Varying an Antibody Fv Against a Tetratricopeptide Repeat Protein

The target is a tetratricopeptide repeat protein from Bacillota, or possibly one domain of it. Its site combines helical surfaces, bearing both hydrophobic and charged side chains, with a loop that runs through glycine, serine, proline and lysine.

Target sequence: MATLQSPINEKFESLVSESNEQFNNGNHEDSISLLEEAWNLIPDPKGIYCEESYHLVKDVIATCLIINDLKKAKLWADKIFLTGFDRIDSGDKEFISGKVAFELGDLETAKEFFSIANRKSEGRCFGSPKNIKYLKFFKS

Starting Fv: VH: QVQLVQSGAEVKKPGASVKVSCKAFGYTLDDSYVHWVRQAPGQGLEWVGWILFDLDTTNYAQKFQGRVTMTRDTSISTAYMELSRLRSDDTAVYYCARQEEEELYMDIWGQGTMVTVSS VL: DIQMTQSPSSVSASVGDRVTIACRASESIGFYLNWYQQRPGKAPQLLIYAEDNLASGVPSRFSGSGSGTDFTLTINSLQPEDFATYYCQQVDELPLTFGGGTKLEIK

In silico complex, binder last:
Amino acid sequence: MATLQSPINEKFESLVSESNEQFNNGNHEDSISLLEEAWNLIPDPKGIYCEESYHLVKDVIATCLIINDLKKAKLWADKIFLTGFDRIDSGDKEFISGKVAFELGDLETAKEFFSIANRKSEGRCFGSPKNIKYLKFFKS
Amino acid sequence: QVQLVQSGAEVKKPGASVKVSCKAFGYTLDDSYVHWVRQAPGQGLEWVGWILFDLDTTNYAQKFQGRVTMTRDTSISTAYMELSRLRSDDTAVYYCARQEEEELYMDIWGQGTMVTVSS
Amino acid sequence: DIQMTQSPSSVSASVGDRVTIACRASESIGFYLNWYQQRPGKAPQLLIYAEDNLASGVPSRFSGSGSGTDFTLTINSLQPEDFATYYCQQVDELPLTFGGGTKLEIK
């Protein structure tokens, strides 16, 4: 696992902080753009920067789902498996990918990802009540 | 009018188990979570877990995993929480609370059940 | 786990006063925040959901604001029946967590 070094680390953290501020103000598109800029600062292979790469992609996808930008959500869902190489594999990436597939209407792909996420998480991936529609779909 | 009515107070010794009931009146718990939340004397609220009534699916806070079991009986609209291997710091009022599946809040609470664990 | 920090832990105020209670999350929870009121010896009751929506039957003197990590409950024109303990709660991820509570005492 690698950690971003100066001066890249300071710029990265500044962009993430600004993105959080924009998100809190309801400026979701600006929030996403700042995270996209921060993504470009992470050296390749980005996945060795374990927490920076994973959390950034997760936040981009989550914000895209909030504003219903499913095209961008899909583009970033493809990136999540390039992130967080030393991260404990709890099925989080599959769960996120399953949600994006579900919202796109690709129900076969969604079920495949949710099955993997369910197995890796031992059922905990659906735990928050905000995820009830995905739980009901998976159990249908 | 919807009500959640819980079983009465319990006094237990360390190492014992307790099972608290939560019965719904005036409404079905279908399409609902039943949450369990506890409050130690003079302390704040702590989430224990939930059961999704129609699917019989559960999730517990990690600190209770292995000691808590949540069940339900749909024929009498009743949820249960059983806590085993009791210790003195399990002394608390235990509340059940309903959340409708499509909402993200607990809108109806039981009156609470005091569980006292002492030797 | 998401930690919820409330301040102040207690406050004394007079009828008619404006009171604010702060709640801070250890990480962003978006708008997934609720407020509950607990009167002495009673179960909690839902006050505000999704950070700024009043529950049914809650007087308009109550309001919520904030998003992300910083949230505020405001009570305008405090009434005698408002003395209680107030809890914020995040519902963004498990375990669901509550703030430590703010006890409001009316003089």

Binder residues are marked VH or VL and numbered sequentially along each chain. All complexes are computed models, so every binding outcome is a prediction rather than a measurement. Each candidate is made from, and compared with, the best design so far, called the baseline.

Consider first VL glycine 30 to isoleucine. It is predicted to help binding. Glycine, in CDR-L1, only grazes target Phe23, whereas isoleucine rests against the ring, probably burying more hydrophobic surface. This candidate becomes the baseline.

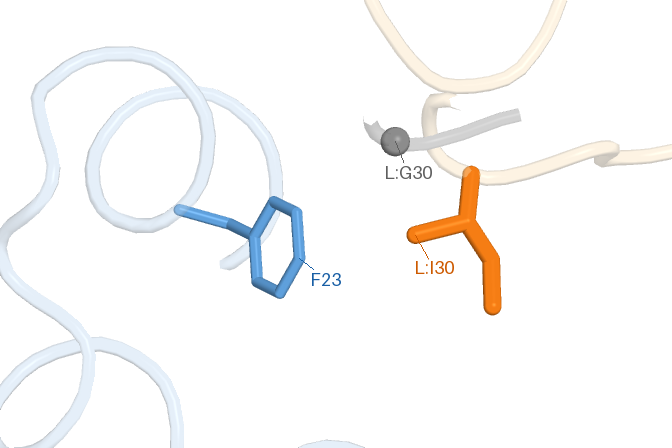
VL glycine 30 to isoleucine beside target Phe23, with the old residue gray, the new one orange and the target's residues blue. In every panel, a dashed line is a polar contact in that particular model; the discussion ignores those that don't recur across predictions.

The VH tyrosine 33 to arginine candidate shows greatly reduced predicted binding. The CDR-H1 tyrosine lies against target Pro129 and Ile132. Arginine yields no reliable model of the complex, so its contacts are unknown, but a charged group plausibly suits this nonpolar patch poorly. Tyrosine stays.

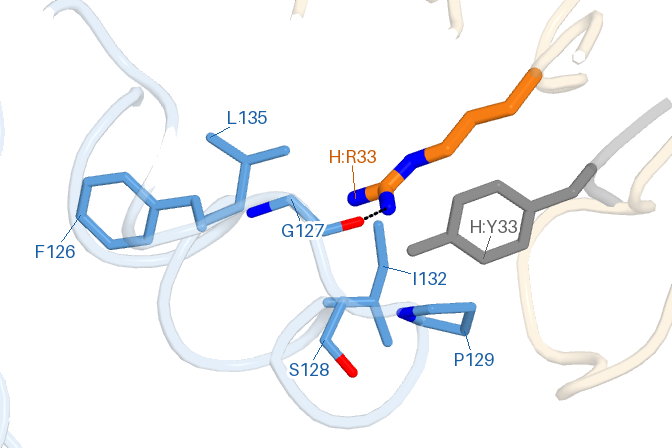
VH tyrosine 33 to arginine, with target residues including Pro129 and Ile132.

Once VL leucine 94 to serine is in the sequence, predicted affinity is much higher. Leucine, in CDR-L3, touches target Gly127 and Ser128, while serine touches only Gly127. VL Asp92 loses its backbone hydrogen bond to target Ser128, but VH Asn59 now meets target Gly127 and hydrogen bonds to the backbone of target Gly123. The smaller, polar side chain may let the loop settle better between the two domains. The change is kept.

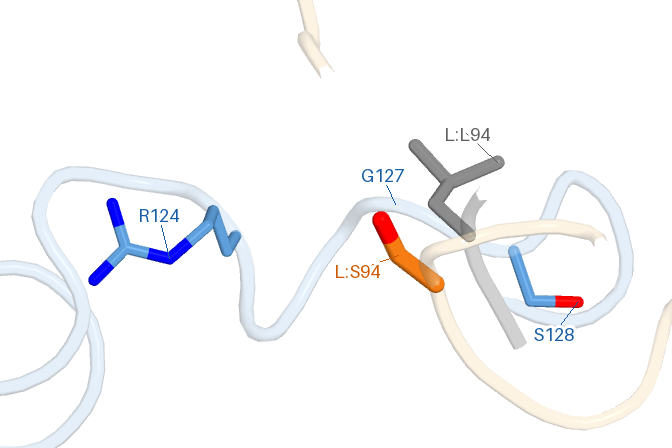
VL leucine 94 to serine, with target Arg124, Gly127 and Ser128.

Carrying VH tyrosine 33 to leucine, the modelled complex appears less stable than the baseline. Leucine keeps the contact with target Ile132 but misses Pro129, and VH Leu55 leaves target Leu135. Gains elsewhere, such as VH Trp50 against target Ile132, do not compensate. Together with the arginine result, this suggests a need for a broad ring that spans the patch, and tyrosine is retained.

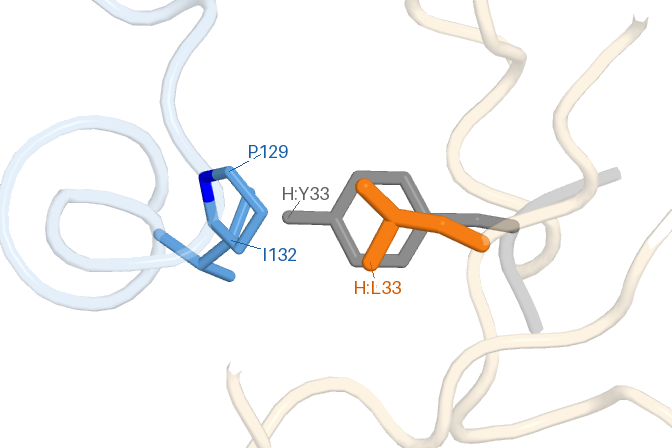
VH tyrosine 33 to leucine, with target Pro129 and Ile132.

Following VL aspartate 52 to asparagine, the complex is predicted to be about equally stable. Neither residue makes a lasting contact from this CDR-L2 position, which may be why removing the charge matters little. The baseline stands.

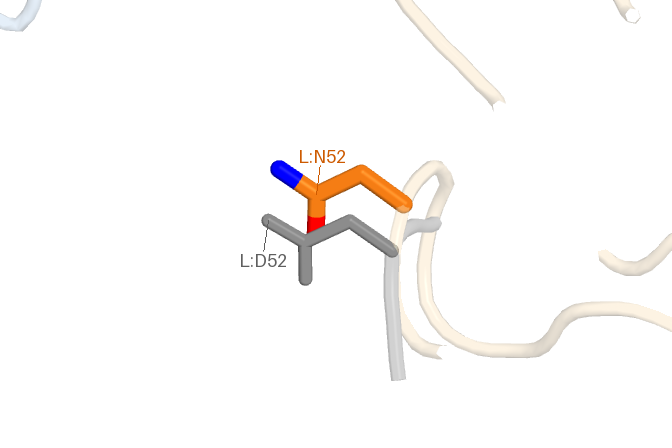
VL aspartate 52 to asparagine, with no target residue near enough to draw.

With VH tryptophan 50 to valine, VH asparagine 59 to aspartate and VL serine 94 to leucine, the target is expected to be bound far worse. All three outgoing residues touch target Gly127, and the VH pair, both in CDR-H2, hydrogen bond to the loop's backbone. No dependable structure emerges for their replacements. Restoring leucine undoes an earlier large gain and probably contributes, but the effects cannot be separated. None of the changes is kept.

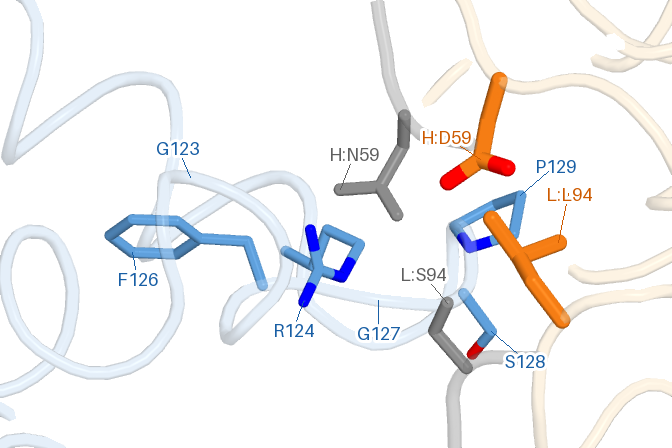
VL serine 94 to leucine and VH asparagine 59 to aspartate, with target residues including Gly123, Gly127 and Ser128.

Now take VL isoleucine 30 to leucine, VL glutamate 51 to serine and VL aspartate 52 to asparagine. Together they are predicted to help binding. VL Leu30 stays on target Phe23 but gives up target Ile66, which VL Phe31 takes over. VL positions 51 and 52, previously without steady contacts, now brush target Asn24. Hydrogen bonds form from VL Ser28 to target Asp59 and from VL Ser65 to target Asn24, although VL Glu27 loses a salt bridge to target Lys58 and CDR-H3 loses some packing. VL may sit better on the helices overall, but no single change can be credited. All three enter the baseline.

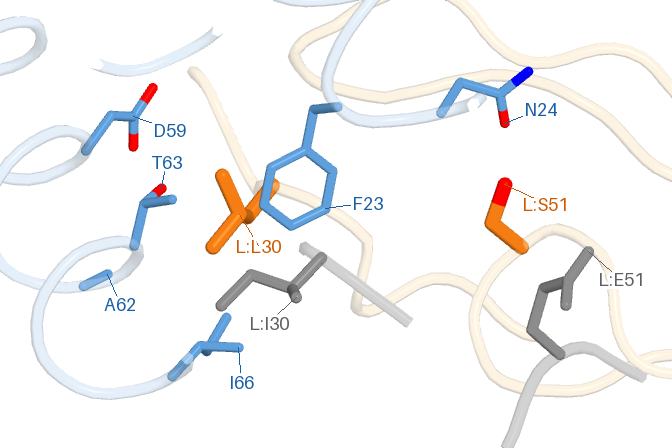
VL isoleucine 30 to leucine and VL glutamate 51 to serine, with target residues including Phe23, Asn24 and Ile66.

The VL phenylalanine 31 to proline candidate shows essentially unchanged predicted binding. Phenylalanine reaches target Phe23 and Ile66, and proline only Phe23. New packing between VL Asp92 and target Lys130 may offset the loss. The baseline keeps phenylalanine.

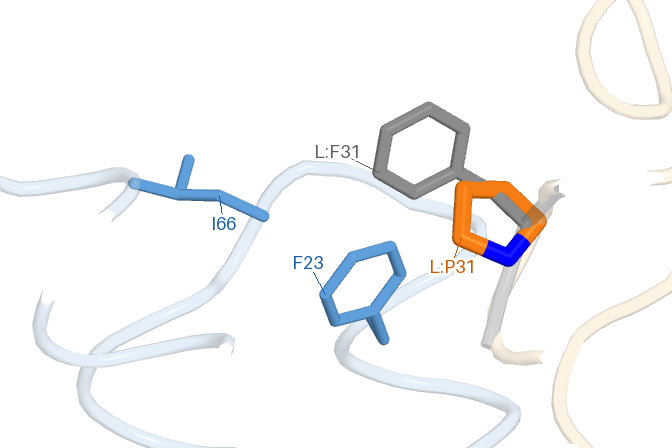
VL phenylalanine 31 to proline, with target Phe23 and Ile66.

Once VL phenylalanine 31 to tryptophan is in place, predicted affinity is lower. Tryptophan still touches target Phe23 and Ile66, and the salt bridge from VL Glu27 to target Lys58 returns. However, the hydrogen bonds from VL Ser28 and Ser65 disappear, and VH Leu52 leaves target Ile132. Since proline is tolerated, the likely trouble is extra bulk shifting the Fv. The change is dropped.

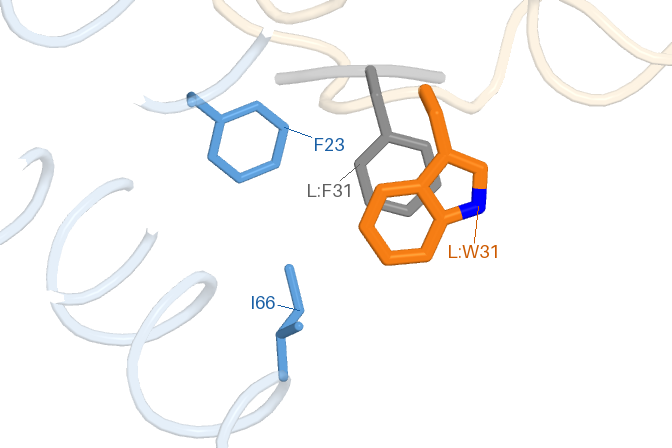
VL phenylalanine 31 to tryptophan, with target Phe23 and Ile66.

Carrying VH leucine 52 to glycine, VH asparagine 59 to glycine and VL serine 51 to histidine, the modelled complex appears far less stable. Histidine packs against and hydrogen bonds to target Asn24, which serine only brushes. The glycines, though, give up target Ile132 at VH position 52 and target Gly123 and Gly127 at VH position 59. Nearby, VH Tyr33 leaves target Pro129, VH Trp50 loses its hydrogen bond and VH Asp54 loses its salt bridge to target Lys136. Glycine removes packing and adds flexibility, so CDR-H2 may loosen as a whole. The baseline is unchanged.

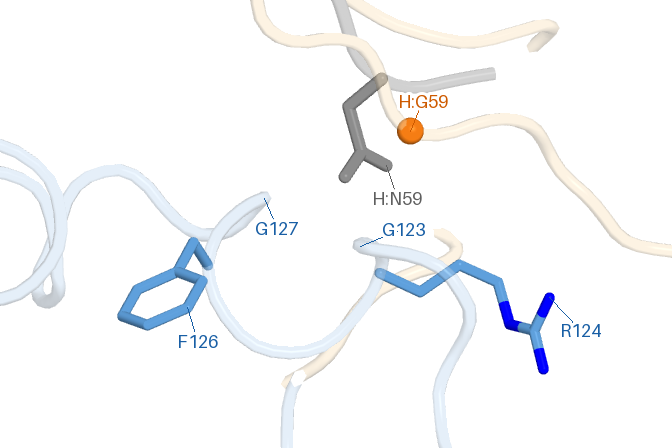
VH asparagine 59 to glycine, with target Gly123, Arg124, Phe126 and Gly127.

Following VH asparagine 59 to threonine, the computed complex is about as stable as before. Threonine keeps the contact with target Gly127 without the hydrogen bond to target Gly123, so that bond seems dispensable. Asparagine remains in the baseline.

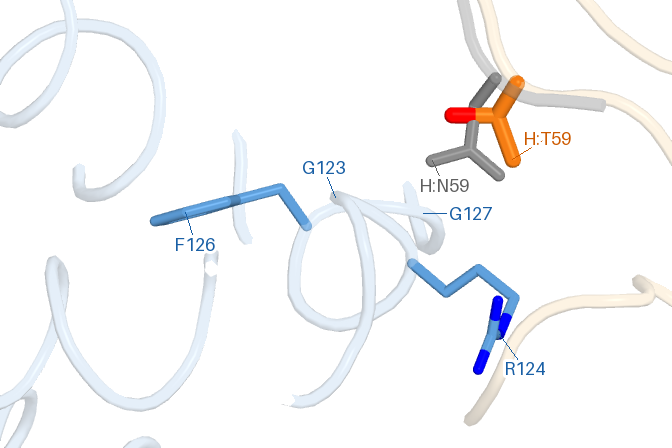
VH asparagine 59 to threonine, with target Gly123, Arg124, Phe126 and Gly127.

After VH threonine 57 to glutamate, the target is expected to be bound about as well as by the baseline. Threonine scarcely reaches target Lys139, whereas glutamate lies against it and forms a salt bridge. The cost of stripping water from the charges may cancel their attraction. The change is not carried forward.

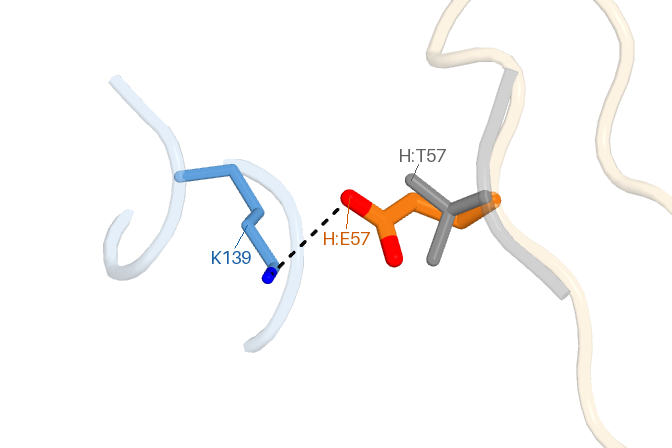
VH threonine 57 to glutamate, with target Lys139.

Consider VL leucine 30 to histidine, VL tyrosine 32 to glutamate and VL glutamate 93 to tyrosine. The combination is predicted to hurt binding severely. Histidine leaves target Phe23 and only skims target Asp59, while VL Glu32 touches target Lys130 as tyrosine does. VL Tyr93 rests on target Arg124, relieving a like-charge approach to target Asp92 but forfeiting salt bridges to target Lys58 and Arg87. Lost hydrophobic packing and lost charge pairing may both contribute. The candidate is set aside.

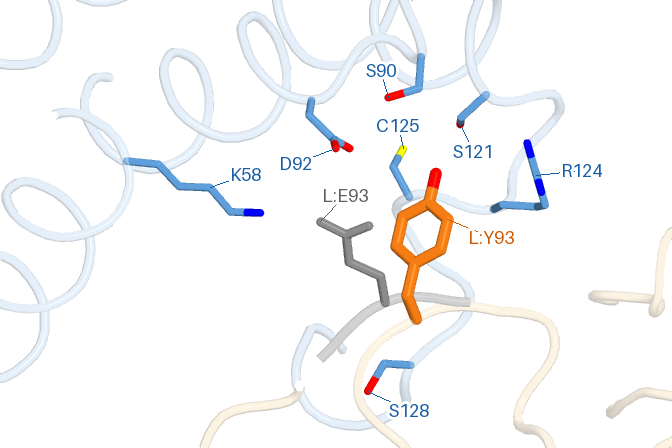
VL glutamate 93 to tyrosine, with target residues including Lys58, Asp92 and Arg124.

The candidate with VH aspartate 54 to tyrosine, VH asparagine 59 to aspartate and VL tyrosine 32 to arginine shows greatly reduced predicted binding. VH Tyr54 trades a salt bridge with target Lys136 for simple packing, and VH Asp59 keeps target Gly127 but loses the bond to target Gly123. VL Arg32 still touches target Lys130, now setting positive charge against positive charge. A poorer electrostatic match with the lysines is a plausible cause, though no change is tested alone. The baseline stands.

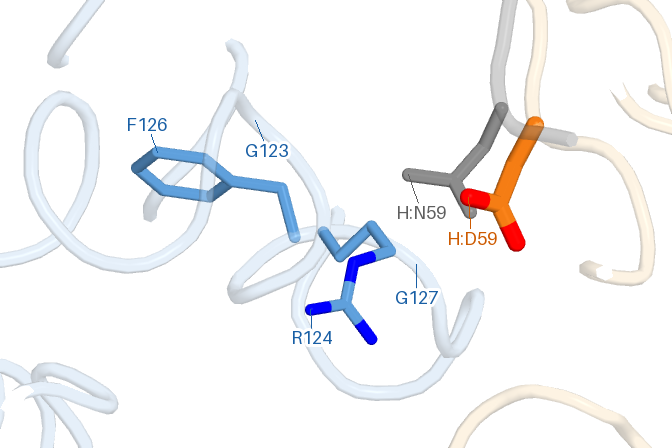
VH asparagine 59 to aspartate, with target Gly123, Arg124, Phe126 and Gly127.

The best design overall therefore keeps the starting VH and carries VL Leu30, Ser51, Asn52 and Ser94. Its interface is modelled with confidence, and it is predicted to bind far better than the start.

Final Fv: VH: QVQLVQSGAEVKKPGASVKVSCKAFGYTLDDSYVHWVRQAPGQGLEWVGWILFDLDTTNYAQKFQGRVTMTRDTSISTAYMELSRLRSDDTAVYYCARQEEEELYMDIWGQGTMVTVSS VL: DIQMTQSPSSVSASVGDRVTIACRASESILFYLNWYQQRPGKAPQLLIYASNNLASGVPSRFSGSGSGTDFTLTINSLQPEDFATYYCQQVDESPLTFGGGTKLEIK

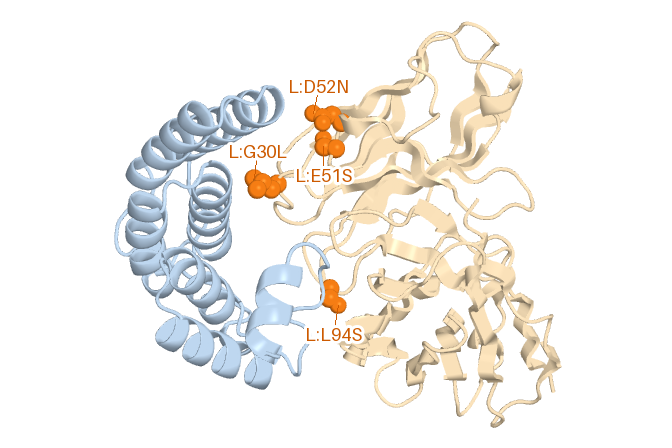
The whole final complex, with the target pale blue, the binder pale orange and side chains that differ from the start as orange spheres.

The predictions favor a binder that fits closely around the target's loop, with an aromatic ring at VH 33 across target Pro129 and Ile132, and a small polar residue at VL 94 beside target Gly127. VH Trp50 and Leu52 appear to support this fit, and VH 59 accepts asparagine or threonine. On the helices, they favor an aliphatic side chain at VL 30 against target Phe23. Acidic residues at VH 54 and VL 93 pair with the target's basic groups and seem worth keeping, though that evidence comes from combined changes and an extra salt bridge at VH 57 brings no clear gain. They disfavor arginine or leucine at VH 33, leucine at VL 94 and tryptophan at VL 31, and, less certainly, glycines in place of CDR-H2 contact residues or positive charge beside target Lys130.